The starting design is a 75-residue minibinder with two helices, modelled against a bacterial thioredoxin domain-containing protein.

The target sequence: MKKSIIILFALFFSMSIFSQEENYQYKVKVGDIAPDFEMSLPSGQKVKLSSLRGKVVMLQFTASWCGVCRKEMPHIEKEIWQKHKDNPNFALYGIDREEPAETVLKFAKATGVTYPIGLDPKADIFGTYAEKEAGITRNIIIDKNGKIVMLTRLFKMEEFNEMVALIDSLVEKK

The starting binder sequence: GPPPEDEEDEDEEEELRDRLRRIRRRIYQIIVEIEYLMEDPDSTEADIEFAIEFLIELMEEMRRVEARLRRAAGQ

A model of the two together, with the target as the first chain:
Amino acid sequence: MKKSIIILFALFFSMSIFSQEENYQYKVKVGDIAPDFEMSLPSGQKVKLSSLRGKVVMLQFTASWCGVCRKEMPHIEKEIWQKHKDNPNFALYGIDREEPAETVLKFAKATGVTYPIGLDPKADIFGTYAEKEAGITRNIIIDKNGKIVMLTRLFKMEEFNEMVALIDSLVEKK
Amino acid sequence: GPPPEDEEDEDEEEELRDRLRRIRRRIYQIIVEIEYLMEDPDSTEADIEFAIEFLIELMEEMRRVEARLRRAAGQ
Repeated sequence: MKKSIIILFALFFSMSIFSQEENYQYKVKVGDIAPDFEMSLPSGQKVKLSSLRGKVVMLQFTASWCGVCRKEMPHIEKEIWQKHKDNPNFALYGIDREEPAETVLKFAKATGVTYPIGLDPKADIFGTYAEKEAGITRNIIIDKNGKIVMLTRLFKMEEFNEMVALIDSLVEKK
Repeated sequence: GPPPEDEEDEDEEEELRDRLRRIRRRIYQIIVEIEYLMEDPDSTEADIEFAIEFLIELMEEMRRVEARLRRAAGQ
């Protein structure tokens, strides 16, 4: 058992270099018009990104098995969603990679988030924004004209606080 | 009428290989998350153990798919 744990950790270190490079493999960049898509919420309601023009939009790519997402999501709920959920100039959607609605609803409950999380059952939305081999934890901030203004990877409190400040600033602009 | 079944034999092996490729990608993604959690001072042992449980489950699924693929390939 102890030797098996050591072997697993050694494999873990060897793979981290490849994973780090893949984690920054976005297909989009700041300044791009965010590629359009349509997704279903667990309720069956459909959301089309282009229908949100005029709003600041945050997209959170996530999955129930994503430990870093689980650490970040209570902060998203408290610092972003609860602040802006009733603001007509703001929208936030999680995008759950390759999981059924039942799993997504349990995930939202376990993390305590109340913002909507939509379904990406084939990872087609994810694959439009990043390489399908890339790591999951990512946020995309889109301004009122549909332009990407920030891309994040993983969860670091300093970068998260910068994202919060950017959203606050964008929502307050006319 | 429905199409002949010869396409399904080739499709089964291809589907198993595609499924194995998807499992390997998810394993890579979970390993990245575990590495981050292990380096983050705010992570708990429970956070890490939760991620490891998903990894173990995927490794078991990978083993099952590999066994099925070996039978299909005559190994």

The binder's first helix lies across the target's Trp65, Cys66, Gly67 and Val68, with its Tyr36 reaching the target's Leu154 and Phe155. In the connecting loop, binder Asp40 forms a salt bridge with target Lys71, and the second helix brings binder Phe50 and Phe54 against target Arg70 and Trp65, respectively. All structures and effects on binding here are computed predictions, not measurements. Each variant is built on, and compared with, the best design so far, called the working design.

Binder Arg26 rests on the target's Trp65 and forms a salt bridge with its Glu98. Does R26Q weaken predicted binding? No, binding looks unaffected, and the edit is not kept. Gln26 still lies against Trp65 but loses the salt bridge, while binder Arg25 leaves target Glu133. The positive charge at position 26 appears dispensable.

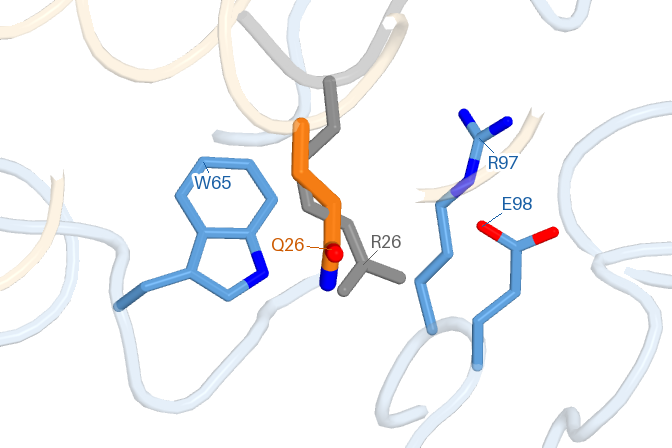
R26Q beside target Trp65, Arg97 and Glu98, with the old side chain gray, the new one orange and target residues blue. Only one of the repeated predictions is pictured each time, with dashes for its possible hydrogen bonds; only those that persist from model to model count as bonds in the text.

Binder Arg25 contacts the target's Lys132 and Glu133 and sits near the like charge of its Arg97. Is predicted binding diminished in the R25N variant? No, it is undiminished, though no better, so Arg25 stays. Asn25 hydrogen-bonds to the Lys132 backbone, and binder Gln29 gains contacts with target Gly135 and Ile136. These gains may be offset as binder Arg26 loses its salt bridge and binder Leu37 leaves target Val68.

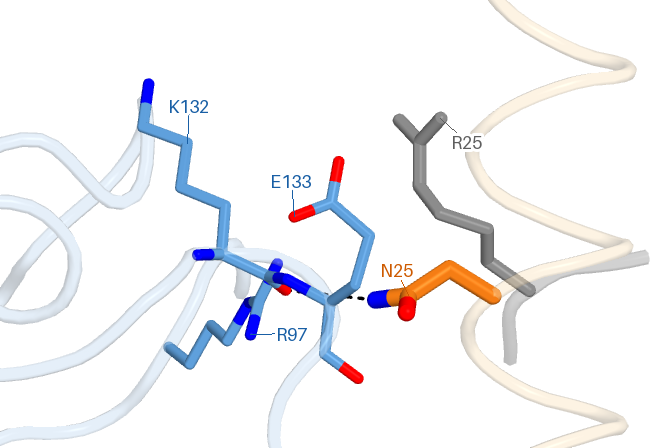
R25N with target Arg97, Lys132 and Glu133.

Asp42, in the binder's loop, only grazes target Lys71. What happens to affinity when D42E is introduced? Predicted affinity holds steady, and the working design is unchanged. Glu42 keeps both the charge and the faint contact, so the extra length seems to offer nothing.

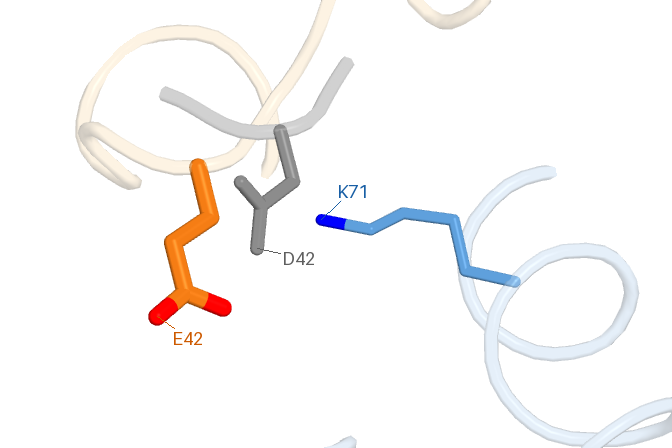
D42E near target Lys71.

Binder Glu33 sits against the target's Cys66 and Val68, hydrogen-bonding to the Val68 backbone and to Thr137. What does E33K do to the binder's predicted affinity? It lowers it, and the edit is dropped. The variant has no reliable placement on the target, so its contacts cannot be read. Lysine is longer, oppositely charged and unable to accept hydrogen bonds, which probably suits this site poorly.

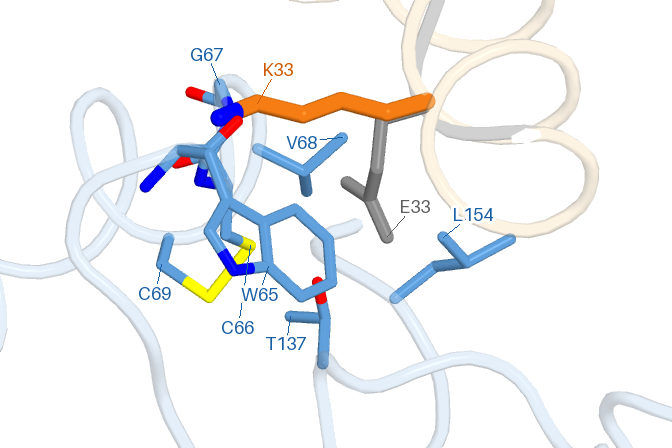
E33K laid onto the earlier design's pose, with target Cys66, Gly67, Val68 and Thr137.

Ala51, on the binder's second helix, has no consistent contact with the target. How would A51S change the interaction? It is predicted to strengthen it, and Ser51 enters the working design. The serine just brushes target Gly67. Binder Glu33 gains a salt bridge to target Arg153 and loses its bond to the Val68 backbone, while binder Arg26 gives up its salt bridge. A subtle resettling may be responsible, but these mixed changes offer no clear explanation.

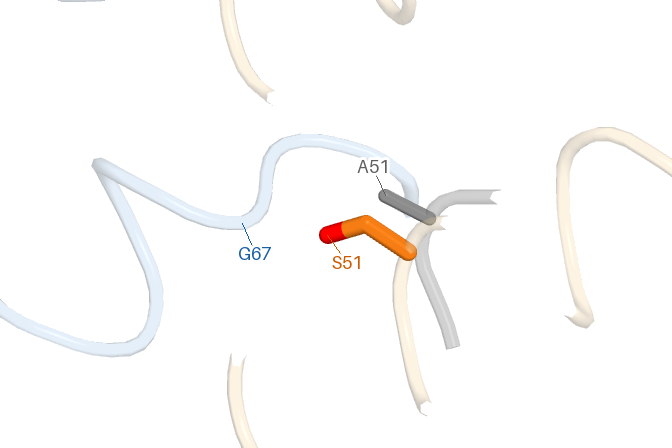
A51S near target Gly67.

Binder Arg26 now leans on target Trp65 and hydrogen-bonds to the backbone of target Glu98. Say we engineer R26F into the binder: gain, loss, or no real change? A predicted loss, so Arg26 remains. No dependable binding position emerges for the variant. Since glutamine is tolerated here, the trouble is more likely a rigid, nonpolar ring beside the acidic Glu98 than the missing charge.

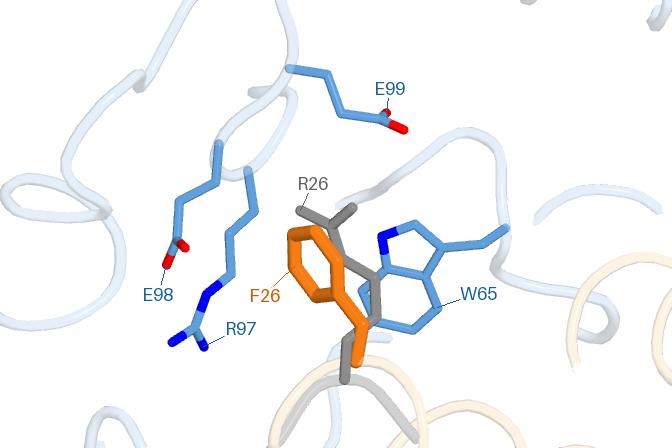
R26F laid onto the earlier design's pose, with target Trp65, Arg97, Glu98 and Glu99.

Glu8, in the binder's acidic opening stretch, makes no lasting target contact. Does E8T weaken predicted binding? No, it looks much the same, and the edit is set aside. Thr8 also stays clear of the target, which probably explains the indifference. Binder Glu33 slips off target Cys66 at no evident cost.

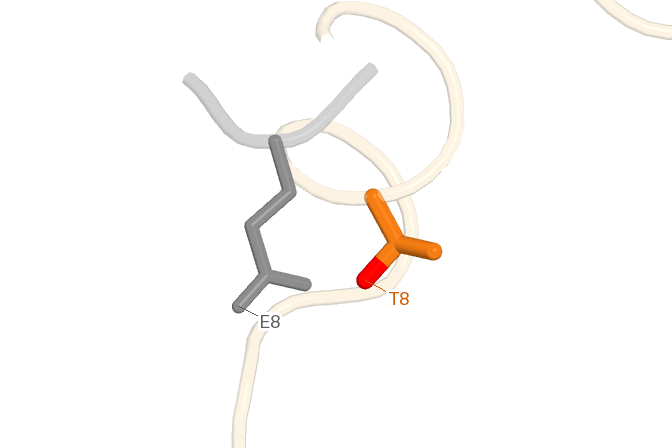
E8T, with no target residue close enough to be drawn.

Binder Arg22 makes only glancing contact with target Glu98. Is predicted binding diminished in the R22N variant? Yes, it is, and Arg22 is retained. Asn22 still skims Glu98, but binder Arg26 loses its bond to that residue's backbone and binder Glu33 leaves target Cys66. Arginine may supply a longer-range attraction to the acidic Glu98, although the contacts alone do not establish this.

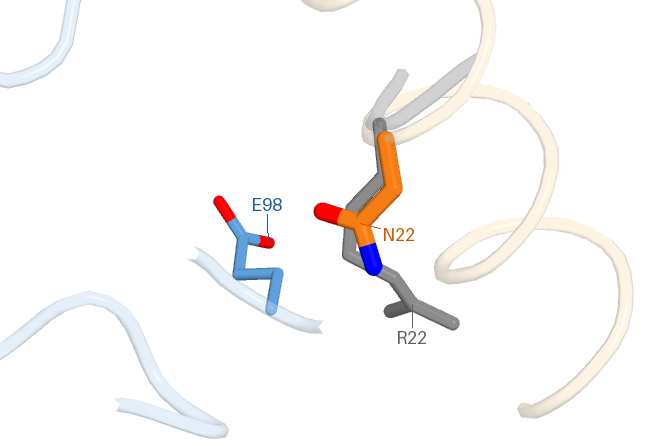
R22N near target Glu98.

Binder Phe54 lies against target Trp65. What happens to affinity when F54E is introduced? Predicted affinity rises, and Glu54 joins the working design. The binder shifts on the target, with Glu54 still touching Trp65. Binder Phe50 takes up contact with target Gly67 as binder Leu37 releases it, and Arg26 loses its bond to the target's Glu98 backbone. Replacing the bulky ring with a flexible side chain may allow a better seating; no new salt bridge accounts for the gain.

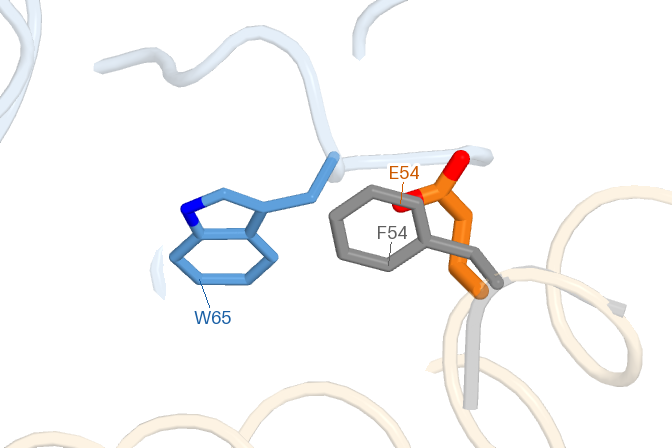
F54E beside target Trp65, with the old binder laid onto the new pose.

Binder Tyr28 rests against target Glu133. What does Y28A do to predicted affinity? Nothing meaningful, and the working design keeps Tyr28. Ala28 has no persistent contact with the target, which suggests that the ring's contact with Glu133 contributes little.

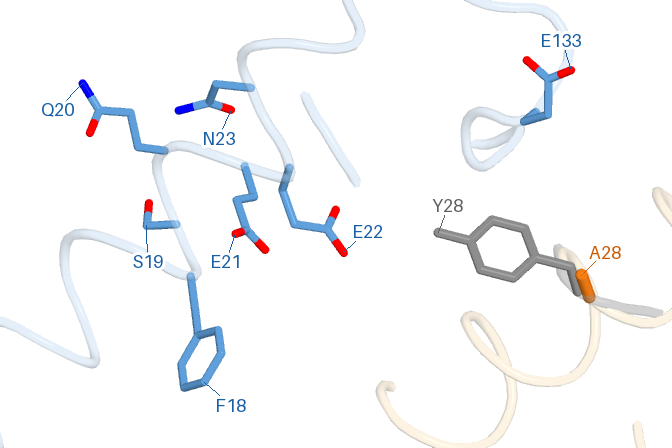
Y28A with target Phe18, Glu22 and Glu133 among the surrounding residues.

Binder Ile31 lightly brushes target Met15. How would I31L change the interaction? By the prediction, it likely wouldn't, and the edit is not adopted. Leu31 loses even that light touch. The two side chains are alike in size and greasiness, and neither seems to carry much of the interface here.

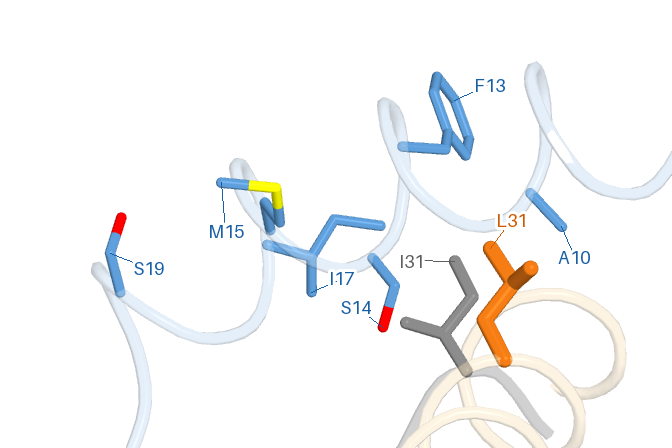
I31L near target Phe13, Ser14, Met15 and Ile17.

Binder Gln29 lies on target Trp65 and hydrogen-bonds to the backbone of target Ala134. Say we engineer in Q29D: gain, loss, or no real change? A predicted gain, and Asp29 is carried forward. It keeps the Trp65 contact and, on the target, also meets Gly135, hydrogen-bonds to the Ile136 backbone and forms a salt bridge with Arg97. Gln29 reaches Gly135 and Ile136 in the R25N variant without a net benefit, so the new negative charge is the likelier cause.

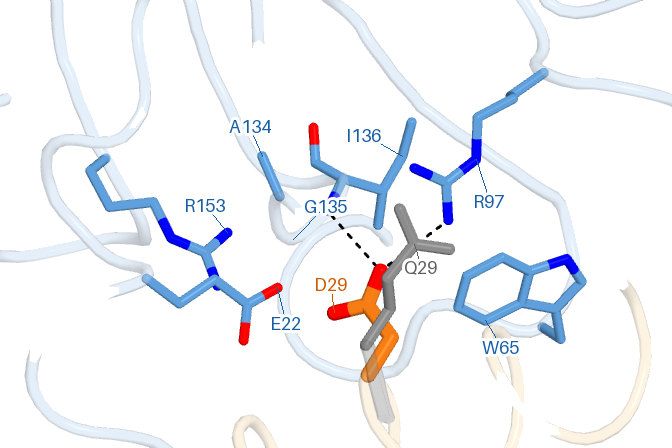
Q29D with target Trp65, Arg97, Ala134, Gly135, Ile136 and Arg153.

Binder Tyr36 nestles among the target's Val68, Leu154, Phe155 and Lys156 and hydrogen-bonds to the Phe155 backbone. Binder Asp47 forms a salt bridge with target Lys71, while binder Leu55 has no regular target contact. Do Y36R, D47S and L55A together weaken predicted binding? Yes, severely, and none is kept. The variant cannot be placed on the target with any certainty. Arg36 would bring charge to a largely hydrophobic patch, Ser47 cannot form a salt bridge, and Ala55 might loosen the binder's own packing. Any of these could contribute, and their effects cannot be separated.

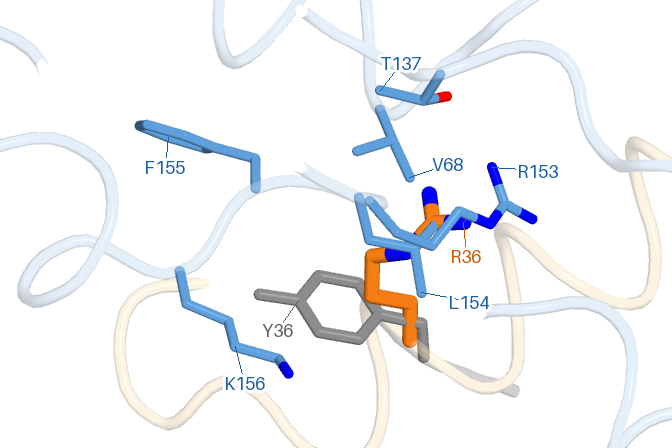
Y36R laid onto the earlier design's pose, with target Val68, Leu154, Phe155 and Lys156.

Binder Val32 sits just within reach of target Arg153. Is predicted binding diminished in the V32L variant? No, it is about the same, and Val32 stays. Leu32 engages Arg153 no more closely, so the added bulk apparently finds nothing to fill. Elsewhere, binder Arg25 moves away from the like charge of target Arg97, and binder Tyr36 loses its packing against target Phe155.

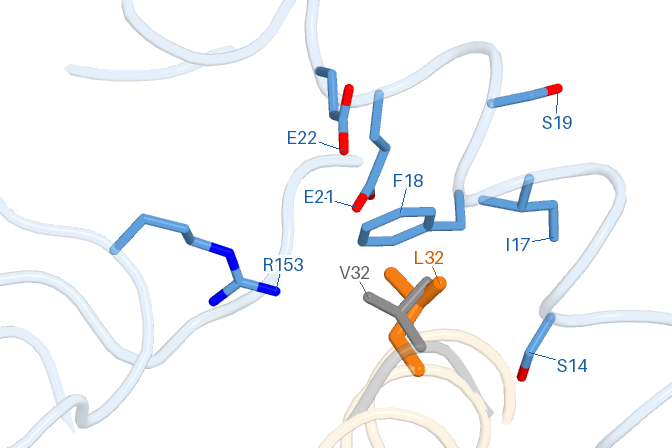
V32L with target Phe18, Glu22 and Arg153 among the nearby residues.

In the working design, binder Arg26 now simply rests against target Trp65. What happens to affinity when R26L is introduced? Predicted affinity falls, and the edit is discarded. Leu26 also touches Trp65, so the contacts do not explain the drop. With glutamine tolerated and both phenylalanine and leucine disfavored, this position seems to prefer a flexible side chain with a polar tip.

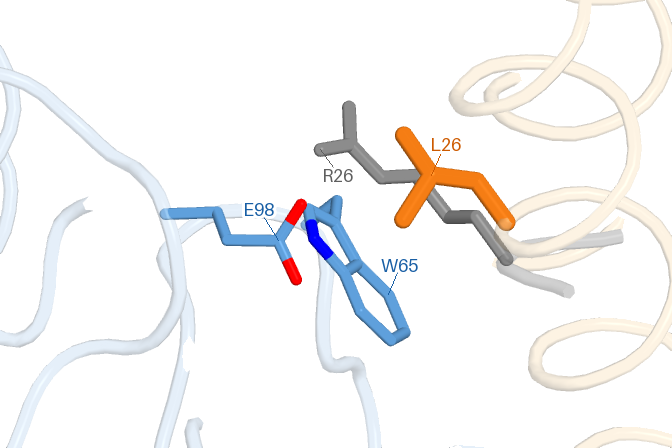
R26L beside target Trp65 and Glu98.

Binder Phe50 lies over the target's Gly67 and Arg70. What does F50Y do to predicted affinity? It lowers it, so Phe50 is retained. Tyr50 keeps those contacts and adds hydrogen bonds to Arg70 and the target's Ser64 backbone, but the backbone of binder Asp42 loses its bond to target Lys71. The new bonds may not repay the cost of stripping water from the hydroxyl and disturbing the loop.

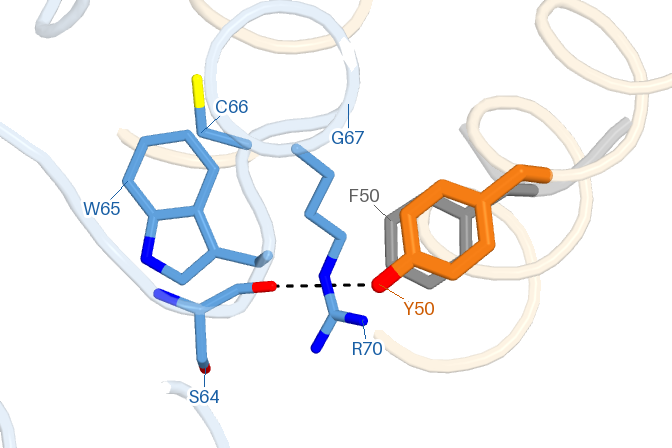
F50Y with target Ser64, Gly67 and Arg70.

Binder Glu33 contacts the target's Cys66 and Val68 and hydrogen-bonds to its Thr137 and Gly67 backbone. Binder Tyr36 occupies the patch around target Leu154, bonding to the Phe155 backbone, and binder Ile56 has no stable target contact. How would E33Q, Y36F and I56L together change the interaction? They are predicted to strengthen it greatly, and all three enter the working design.

Gln33 keeps its packing and bonds to the backbones of both Gly67 and Val68, giving up Thr137. Phe36 touches the same residues as tyrosine, without the hydrogen bond. Leu56 grazes target Ile7, and binder Asp47 settles against target Lys71. A neutral amide and a plain ring may be cheaper to bury than a carboxylate and a hydroxyl, but no single edit can be credited.

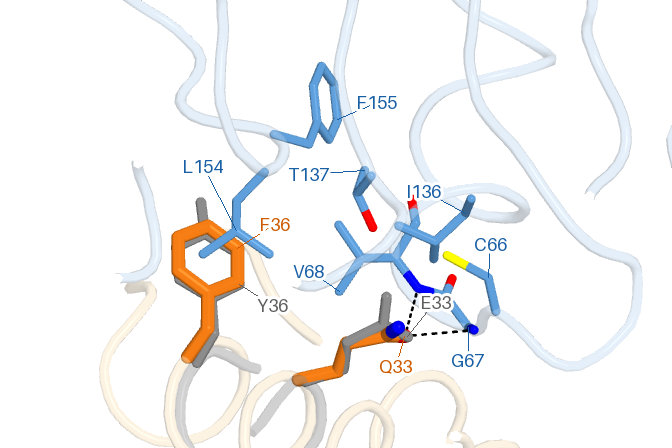
E33Q and Y36F with target Cys66, Gly67, Val68, Thr137, Leu154 and Phe155.

Binder Asp47 lies against target Lys71 and forms a salt bridge with it. Say we engineer in D47E: gain, loss, or no real change? No real change is predicted, and Asp47 stays. Glu47 preserves both interactions, while the loop trades a hydrogen bond to Lys71 from the backbone of binder Asp42 for one from binder Ser43. Either acid appears able to serve the flexible lysine.

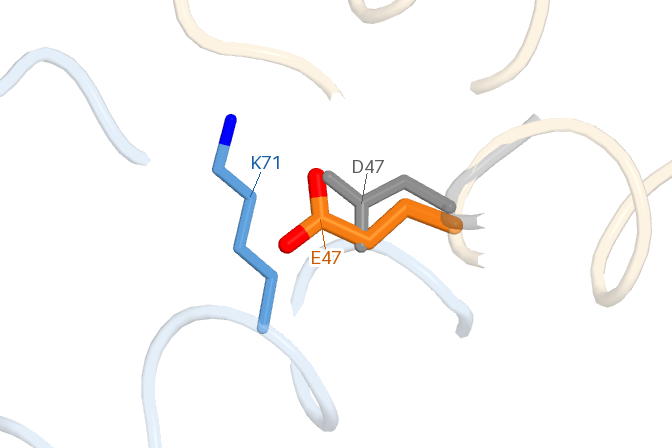
D47E beside target Lys71.

The best design overall is the working design carrying Q29D, E33Q, Y36F, A51S, F54E and I56L. Its interface is confidently modelled, and it is predicted to bind far better than the start.

Its sequence: GPPPEDEEDEDEEEELRDRLRRIRRRIYDIIVQIEFLMEDPDSTEADIEFSIEELLELMEEMRRVEARLRRAAGQ

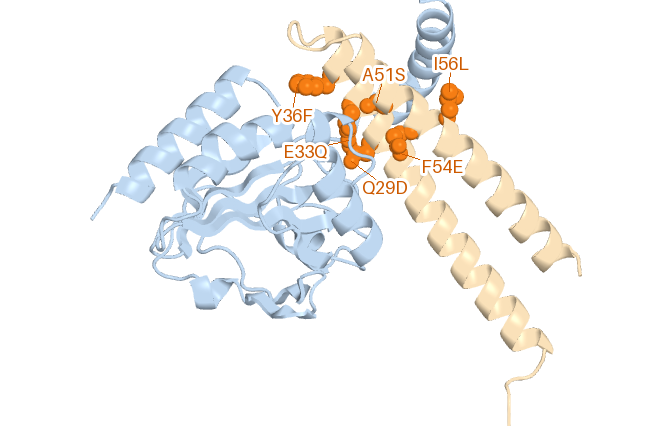
The final complex, with the target pale blue, the binder pale orange and the side chains that differ from the start shown as orange spheres.

On this target, the predictions favor a binder that covers the stretch from Trp65 to Lys71 and the neighboring patch around Leu154. They favor a short acid at binder position 29, which pairs with target Arg97 when introduced and with Arg153 in the final model. The best design has glutamine at 33, bonding to the target's Gly67 and Val68 backbones, and phenylalanine at 36 on the hydrophobic patch, though these arrive together with Leu56 and are never tested alone.

Around that center, the predictions favor binder Arg22 near target Glu98, a flexible polar side chain at 26 and glutamate at 54 beside target Trp65, phenylalanine at 50 and serine at 51. Binder Asp40 and either acid at 47 supply salt bridges to target Lys71. Binder positions 8, 25, 28, 31, 32 and 42 tolerate the edits tried, so the final model's contacts from Tyr28 and Ile31 to the target's N-terminal helix are of uncertain value.

The predictions argue against lysine at 33, phenylalanine or leucine at 26, asparagine at 22, tyrosine at 50, and the combination of Arg36, Ser47 and Ala55. They favor matching charge and polarity to each part of the target's surface over simply adding hydrogen bonds or hydrophobic bulk.